# Interface mutations in a minibinder against a Ruminococcus acetyltransferase

A helix-borne tryptophan, with tyrosines for neighbours, marks the binding site on the target, a GCN5-related N-acetyltransferase from Ruminococcus. The site also takes in an arginine-rich helix and several strands and loops. All structures and binding outcomes here are computed predictions, not measurements.

Target sequence: MEIVSVCAENAEDFGKVICDAWGETYRGLIPDEILDGRRAERWTERAMLSPENKFIAYADGEAAGAVGFLPRARDFCTCEESGEIVALYVLKKFQRKGVGKALMERAFAEMKARRVTLFVLKGNVNAIDFYKHMGFEFTGKVLDENGMTELEMLIEFIDV

Starting 63-residue minibinder: MKKFKEGEDLSGWTDEELIEFARDVKENGSREERRRVYIYIFDYFGEFGLDEEVFDALDKLIE

The binder's second and third helices lie against target Arg42, Arg46 and Leu49, while the loop between them reaches target Trp22. Mutations are always in the binder, and each design is compared with the best so far, called the working design.

## 1. Tyr44Phe/Glu47His

Tyr44, in helix 2, touches target Phe76 and Arg74, while loop residue Glu47 hydrogen-bonds to target Trp22 and Tyr89. When both mutations are introduced, predicted binding improves, and they are kept.

The binder shifts: Phe44 lies against target Phe76 and Glu145, the His47 backbone bonds to target Trp22, and binder Gly7 pairs with the backbone of target Asp75. The new seating may explain the gain, which cannot be assigned to either mutation alone.

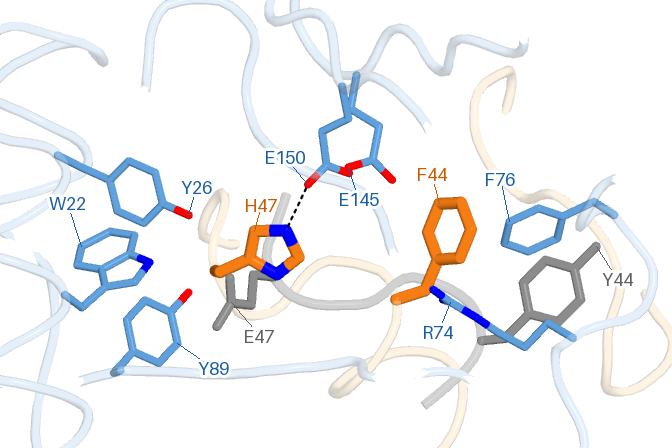
Tyr44Phe/Glu47His near target Trp22, Phe76, Tyr89 and Glu145, with old side chains gray, new ones orange and target residues blue. Only one of the repeated predictions is pictured each time, with dashes for its possible hydrogen bonds; the text follows the consensus of the predictions, so the two can differ.

## 2. Glu8Ala/Phe44Ser

Here the mutations replace loop residue Glu8, which grazes target Phe76, and Phe44, which rests on target Phe76 and Glu145. Predicted binding is diminished, and neither is kept.

Ala8 has no stable partner, and Ser44 only brushes target Arg74. Losing the ring that covered target Phe76 is the likelier cause.

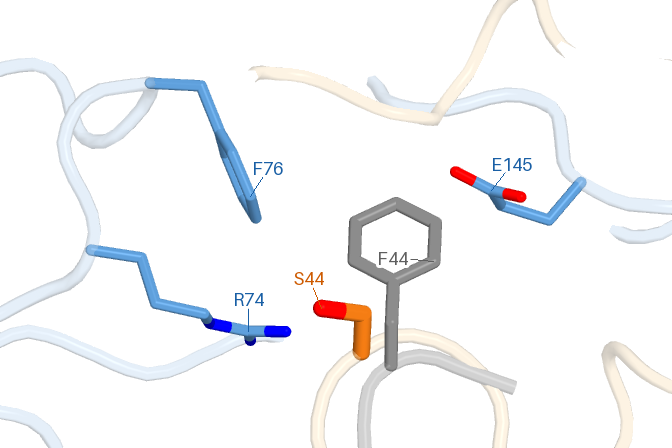
Phe44Ser with target Arg74, Phe76 and Glu145.

## 3. Arg35Leu/Ile39Val

In helix 2, Arg35 hydrogen-bonds to the backbone of target Leu49, and Ile39 touches target Arg46 and Leu49. The variant is predicted to bind about as strongly as the working design, which stays.

Leu35 scarcely reaches target Leu49, and Val39 retains only target Arg46. New backbone hydrogen bonds from the binder's loop may offset these losses.

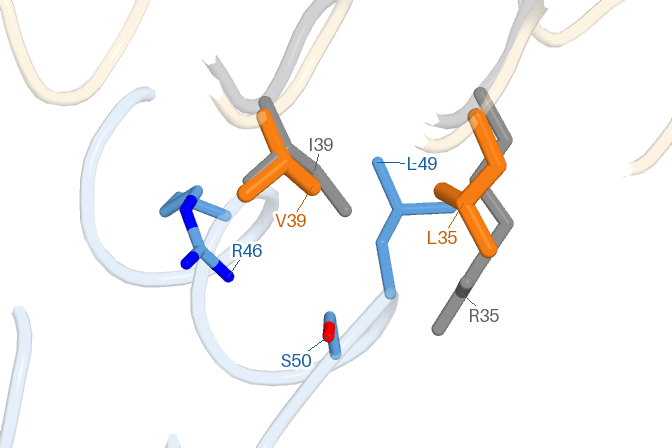
Arg35Leu/Ile39Val with target Arg46, Leu49 and Ser50.

## 4. Phe48Val/Phe55Tyr

Loop residue Phe48 contacts target Leu121, Glu145, Met148 and Glu150; Phe55, in helix 3, lies along target Arg42. When the pair is introduced, modelled binding improves, and both are carried forward.

Val48 settles among target Ile30, Glu145 and Met148, while Tyr55 stays on target Arg42. Binder Asp9 gains a salt bridge to target Lys141, and binder Ser11 bonds to the backbone of target Asp144. The compact valine may allow a closer fit, though its effect is not isolated.

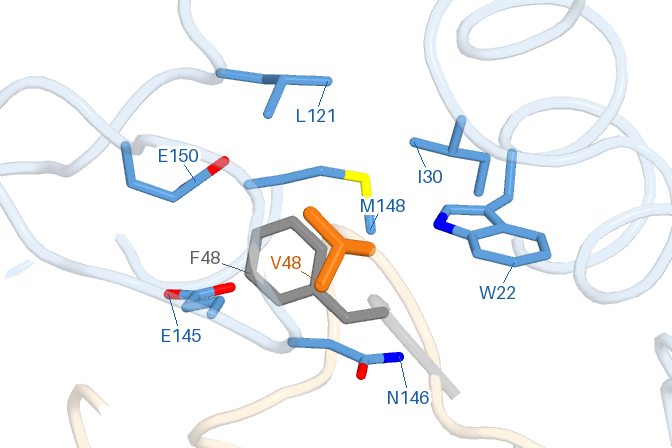
Phe48Val with target Ile30, Leu121, Glu145, Met148 and Glu150.

## 5. Gly7His/Phe42Tyr

This design alters loop residue Gly7, which skims target Asp75 and Phe76, and helix 2 residue Phe42, nestled against target Arg42, Trp43 and Arg46. Predicted binding is diminished, and both mutations are dropped.

His7 meets target Arg74 and Asp75. Tyr42 hydrogen-bonds to the target helix backbone but loses its packing against Trp43 there. The added bonds may not repay the cost of burying a hydroxyl, although His7 could also contribute.

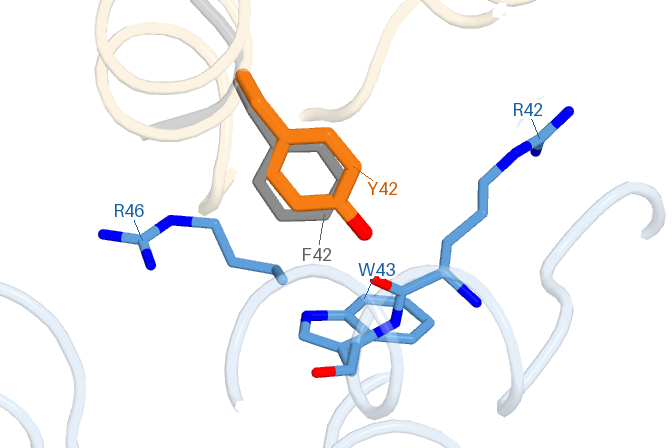
Phe42Tyr with target Arg42, Trp43 and Arg46.

## 6. Asp51Pro/Ile62Val

Loop residue Asp51 lightly touches target Ile34 and Asn146, and Ile62, in helix 3, meets target Leu49. In this variant, computed binding is about as strong as in the working design, which is retained.

Pro51 remains marginal and Val62 still reaches target Leu49, suggesting tolerant positions at the interface's edge.

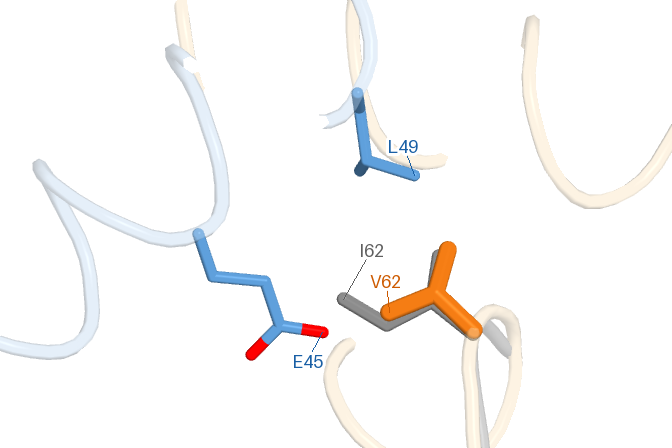
Ile62Val with target Glu45 and Leu49.

## 7. Asp9Ser/Gly46Ile

Asp9 touches target Phe76 and pairs with target Lys141, while the backbone of loop residue Gly46 bonds to target Trp22. With both mutations introduced, predicted binding improves, giving a new working design.

Ser9 gives up the salt bridge but stays on target Phe76, and Ile46 keeps the backbone bond. Binder Gly7 now bonds to the backbone of target Phe76, and binder Ser11 meets target Leu143. A β-branched residue may steady the loop, although serine could share the credit.

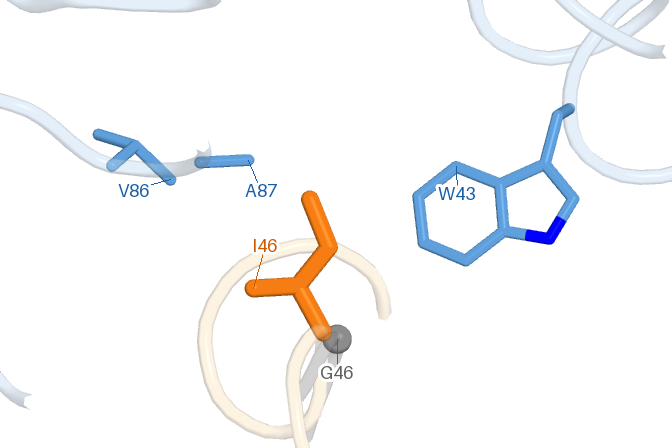
Gly46Ile with target Trp43, Val86 and Ala87.

## 8. Asp15Asn/Arg35Lys

Here the changes fall on Asp15, in helix 1 at the fringe of target Asn146, and Arg35, bonded to the backbone of target Leu49. Predicted binding is essentially unaffected, and neither is adopted.

Lys35 touches target Leu49 without the hydrogen bond, which therefore seems dispensable. Asn15 remains peripheral.

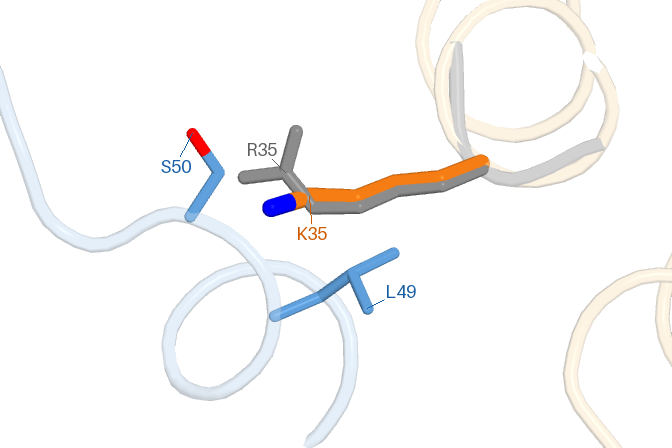
Arg35Lys with target Leu49 and Ser50.

## 9. Arg35Tyr/Ile46Pro

Arg35 engages target Leu49, and the Ile46 backbone bonds to target Trp22. In this variant, predicted binding is weaker than in the working design, so it is set aside.

Tyr35 still touches target Leu49, and Pro46 adds contacts with target Tyr89 and Val86. However, binder His47 and Gly7 lose their bonds to the backbones of target Phe119 and Phe76, respectively. Proline may distort the loop, or the bulky tyrosine may displace helix 2.

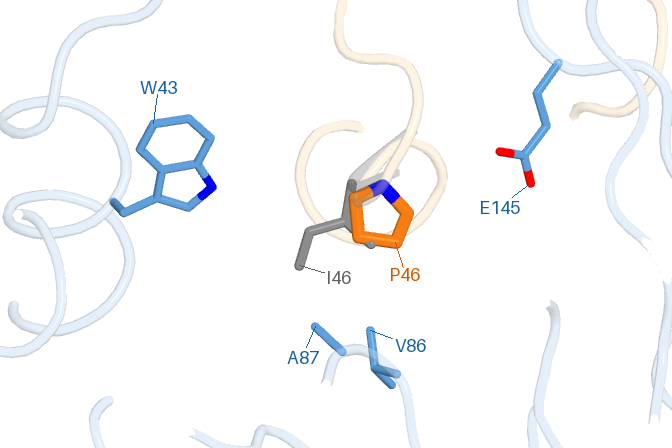
Ile46Pro with target Trp43, Val86, Ala87 and Glu145.

## 10. Ile39Leu/Gly49Leu

Ile39 rests on target Arg46 and Leu49, while loop residue Gly49 just grazes target Trp22, Ile34 and Asn146. When both become leucine, predicted binding declines sharply, and the pair is discarded.

Leu39 keeps its partners and adds target Ser50. Leu49 presses against target Trp22, Ile34, Leu35 and Arg38. These added contacts do not explain the loss; crowding, or a turn that needs glycine's flexibility, might.

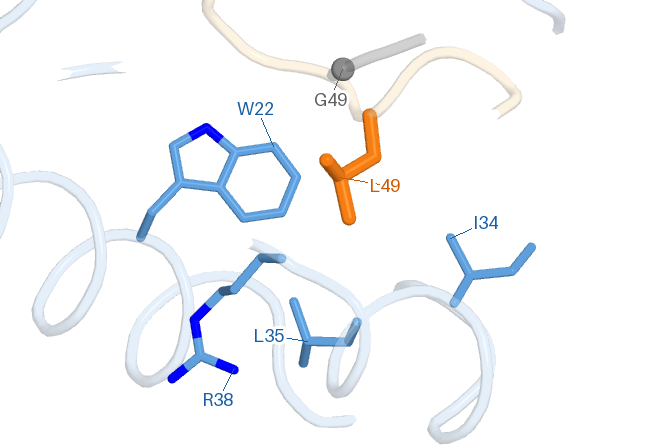
Gly49Leu with target Trp22, Ile34, Leu35 and Arg38.

## 11. His47Ser/Lys60Glu

His47 hydrogen-bonds to target Glu150 and the backbones of target Val86 and Phe119, whereas Lys60, in helix 3, has no lasting contact. Modelled binding is diminished by these mutations, and neither is kept.

Ser47 holds only target Glu150, probably being too short to reach the strand backbones. Glu60 stays off the interface, though an effect of its reversed charge cannot be excluded.

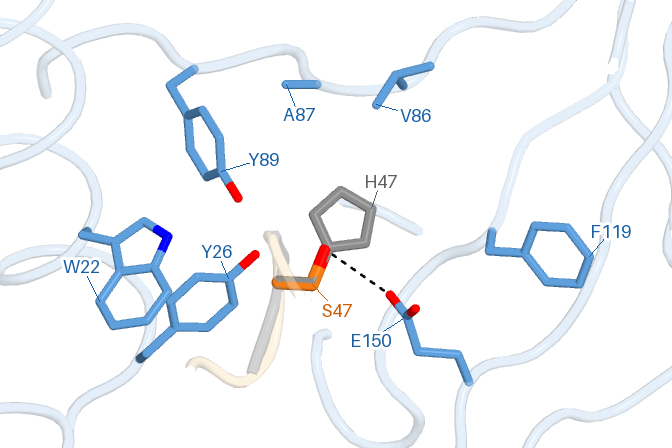
His47Ser with target Val86, Tyr89, Phe119 and Glu150.

## 12. Ile46Val/Tyr55Trp

Ile46 bonds through its backbone to target Trp22, and Tyr55 lies along target Arg42. The variant's expected binding roughly matches that of the working design, which stands.

Both interactions persist, and Val46 also touches target Trp43. Conserving β-branching and an aromatic face against arginine plausibly suffices.

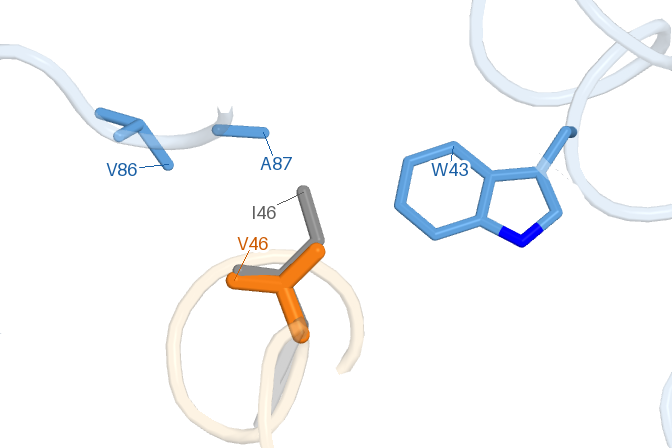
Ile46Val with target Trp43, Val86 and Ala87.

## 13. Glu8Trp/Tyr40Phe

Glu8 brushes target Phe76, and Tyr40, in helix 2, leans on target Arg74. When these mutations are introduced, predicted binding holds steady, and they are not carried forward.

Trp8 makes little contact despite its size, while Phe40 switches to target Phe76, apparently an even exchange.

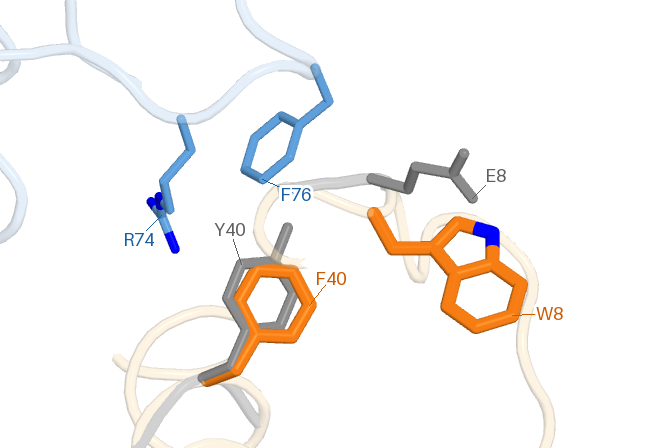
Glu8Trp/Tyr40Phe with target Arg74 and Phe76.

## 14. Ser9Thr/Phe44His

Ser9 and Phe44 both touch target Phe76, and Phe44 also meets target Leu143 and Glu145. Computed binding is largely unaffected by the pair, leaving the working design unchanged.

Both new residues stay on target Phe76, and His44 trades target Leu143 for a hydrogen bond to target Glu145. Together with design 2, this suggests that position 44 benefits from a flat ring, even a polar one.

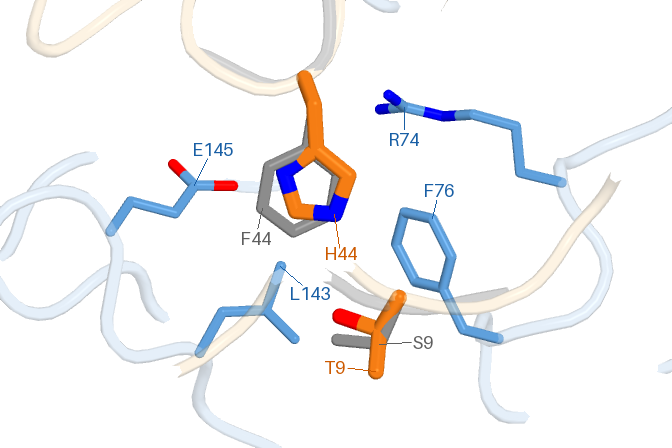
Ser9Thr/Phe44His with target Phe76, Leu143 and Glu145.

## 15. Phe45His/Glu52His

Phe45, ending helix 2, rests against target Glu145, and Glu52, in helix 3, forms a salt bridge with target Arg42. In this variant, predicted binding is far weaker than in the working design, and both mutations are rejected.

His45 has no stable contact, and His52 only grazes target Glu33. Lost packing and lost charge pairing may both contribute.

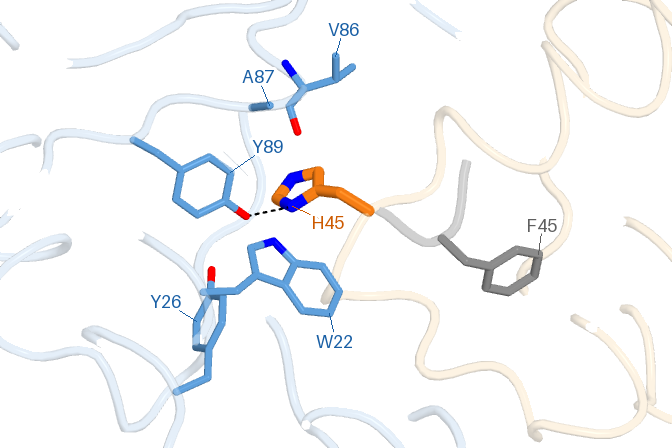
Phe45His with target Trp22, Tyr26 and Tyr89, the earlier binder overlaid on the new pose.

## 16. Ser11Tyr/Val48Lys

Loop residue Ser11 touches target Leu143 and bonds to the backbone of target Asp144; Val48 sits among target Ile30, Glu145 and Met148. When both are mutated, predicted binding declines steeply, and neither change is kept.

The variant cannot be placed reliably, so its contacts are unknown. Tyrosine may be too large for its site, or lysine's charge may suit nonpolar neighbours poorly.

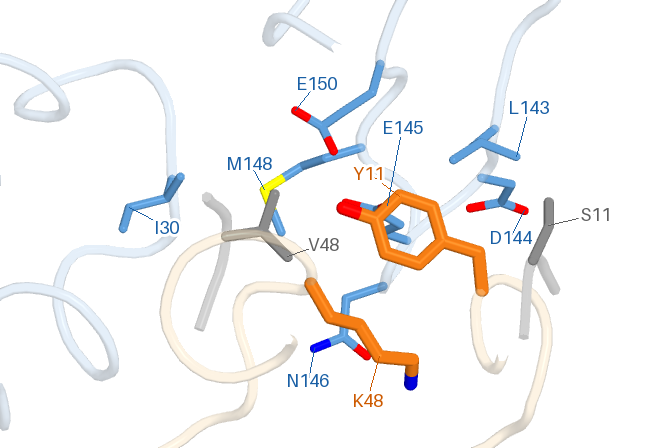
Ser11Tyr/Val48Lys overlaid on the earlier pose, with target Ile30, Leu143, Asp144 and Met148.

## 17. Phe21Leu/His47Asn

Here the mutations replace Phe21, in helix 1 without a steady target partner, and His47, which links target Val86, Phe119 and Glu150. Predicted binding is about unchanged, and the working design remains.

Asn47 hydrogen-bonds to target Tyr26, Val86, Tyr89 and Glu150, while Leu21 stays uninvolved. Unlike serine, the amide seems able to stand in for histidine's polar network.

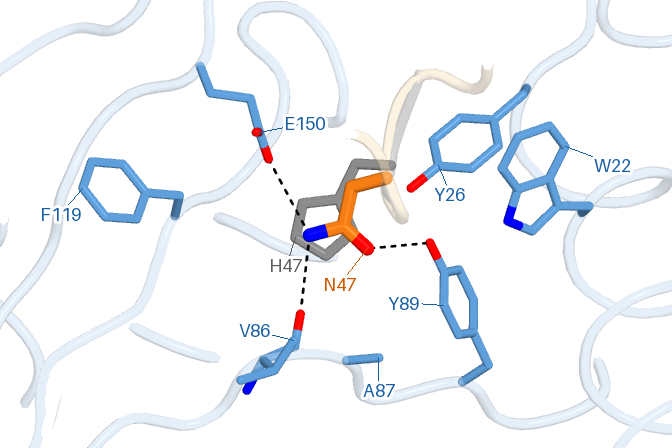
His47Asn with target Tyr26, Val86, Tyr89, Phe119 and Glu150.

## 18. Ile46Gly/Val48Met

Ile46 bonds through its backbone to target Trp22, and Val48 contacts target Ile30, Glu145 and Met148. The variant is predicted to bind more weakly than the working design and is dropped.

Gly46 keeps the backbone bond. Met48 leaves target Ile30 for target Leu121 and Glu150, much like the original phenylalanine, and binder His47 loses its bond to that glutamate. A looser loop, an intrusive side chain or both may be responsible.

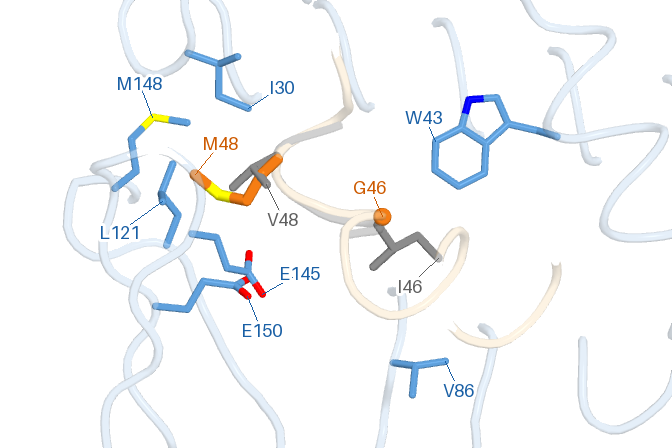
Ile46Gly/Val48Met with target Ile30, Leu121, Met148 and Glu150.

## Final design and target preferences

Design 7 is the best overall. It carries Asp9Ser/Tyr44Phe/Gly46Ile/Glu47His/Phe48Val/Phe55Tyr, has a confidently modelled interface and is predicted to bind far better than the starting design.

Final sequence: MKKFKEGESLSGWTDEELIEFARDVKENGSREERRRVYIYIFDFFIHVGLDEEVYDALDKLIE

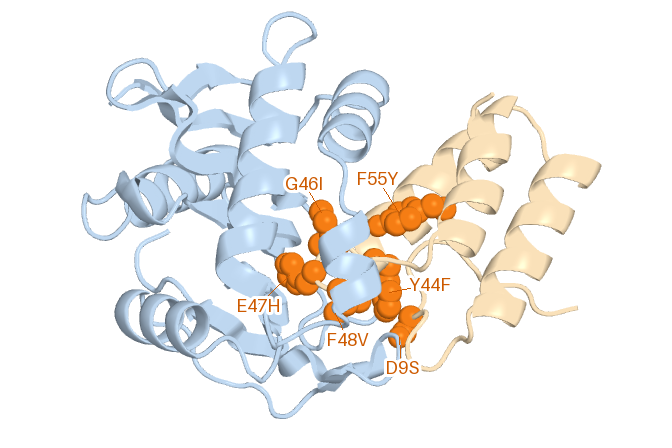
The final complex, with the target pale blue, the binder pale orange and side chains that differ from the start as orange spheres.

In the binder's central loop, the predictions favor isoleucine or valine at 46, histidine or asparagine at 47 to hydrogen-bond with the target's strands, compact valine at 48 and glycine at 49. In helix 2, they favor phenylalanine at 42 and 45, and phenylalanine or histidine at 44 against target Phe76. Target Arg42 is best matched by acidic residues at binder positions 52 and 59 and an aromatic ring at 55. Small residues at 7, 9 and 11 appear to suit the close approach to target Phe76 and Asp144.

Binder positions 8, 15, 21, 40, 51 and 62 look tolerant. Because mutations come in pairs, individual penalties are inferred, but the predictions argue against tyrosine at 42, serine at 44 or 47, glycine or proline at 46, long or charged side chains at 48, bulk at 11 or 49, and giving up Phe45 and Glu52 together.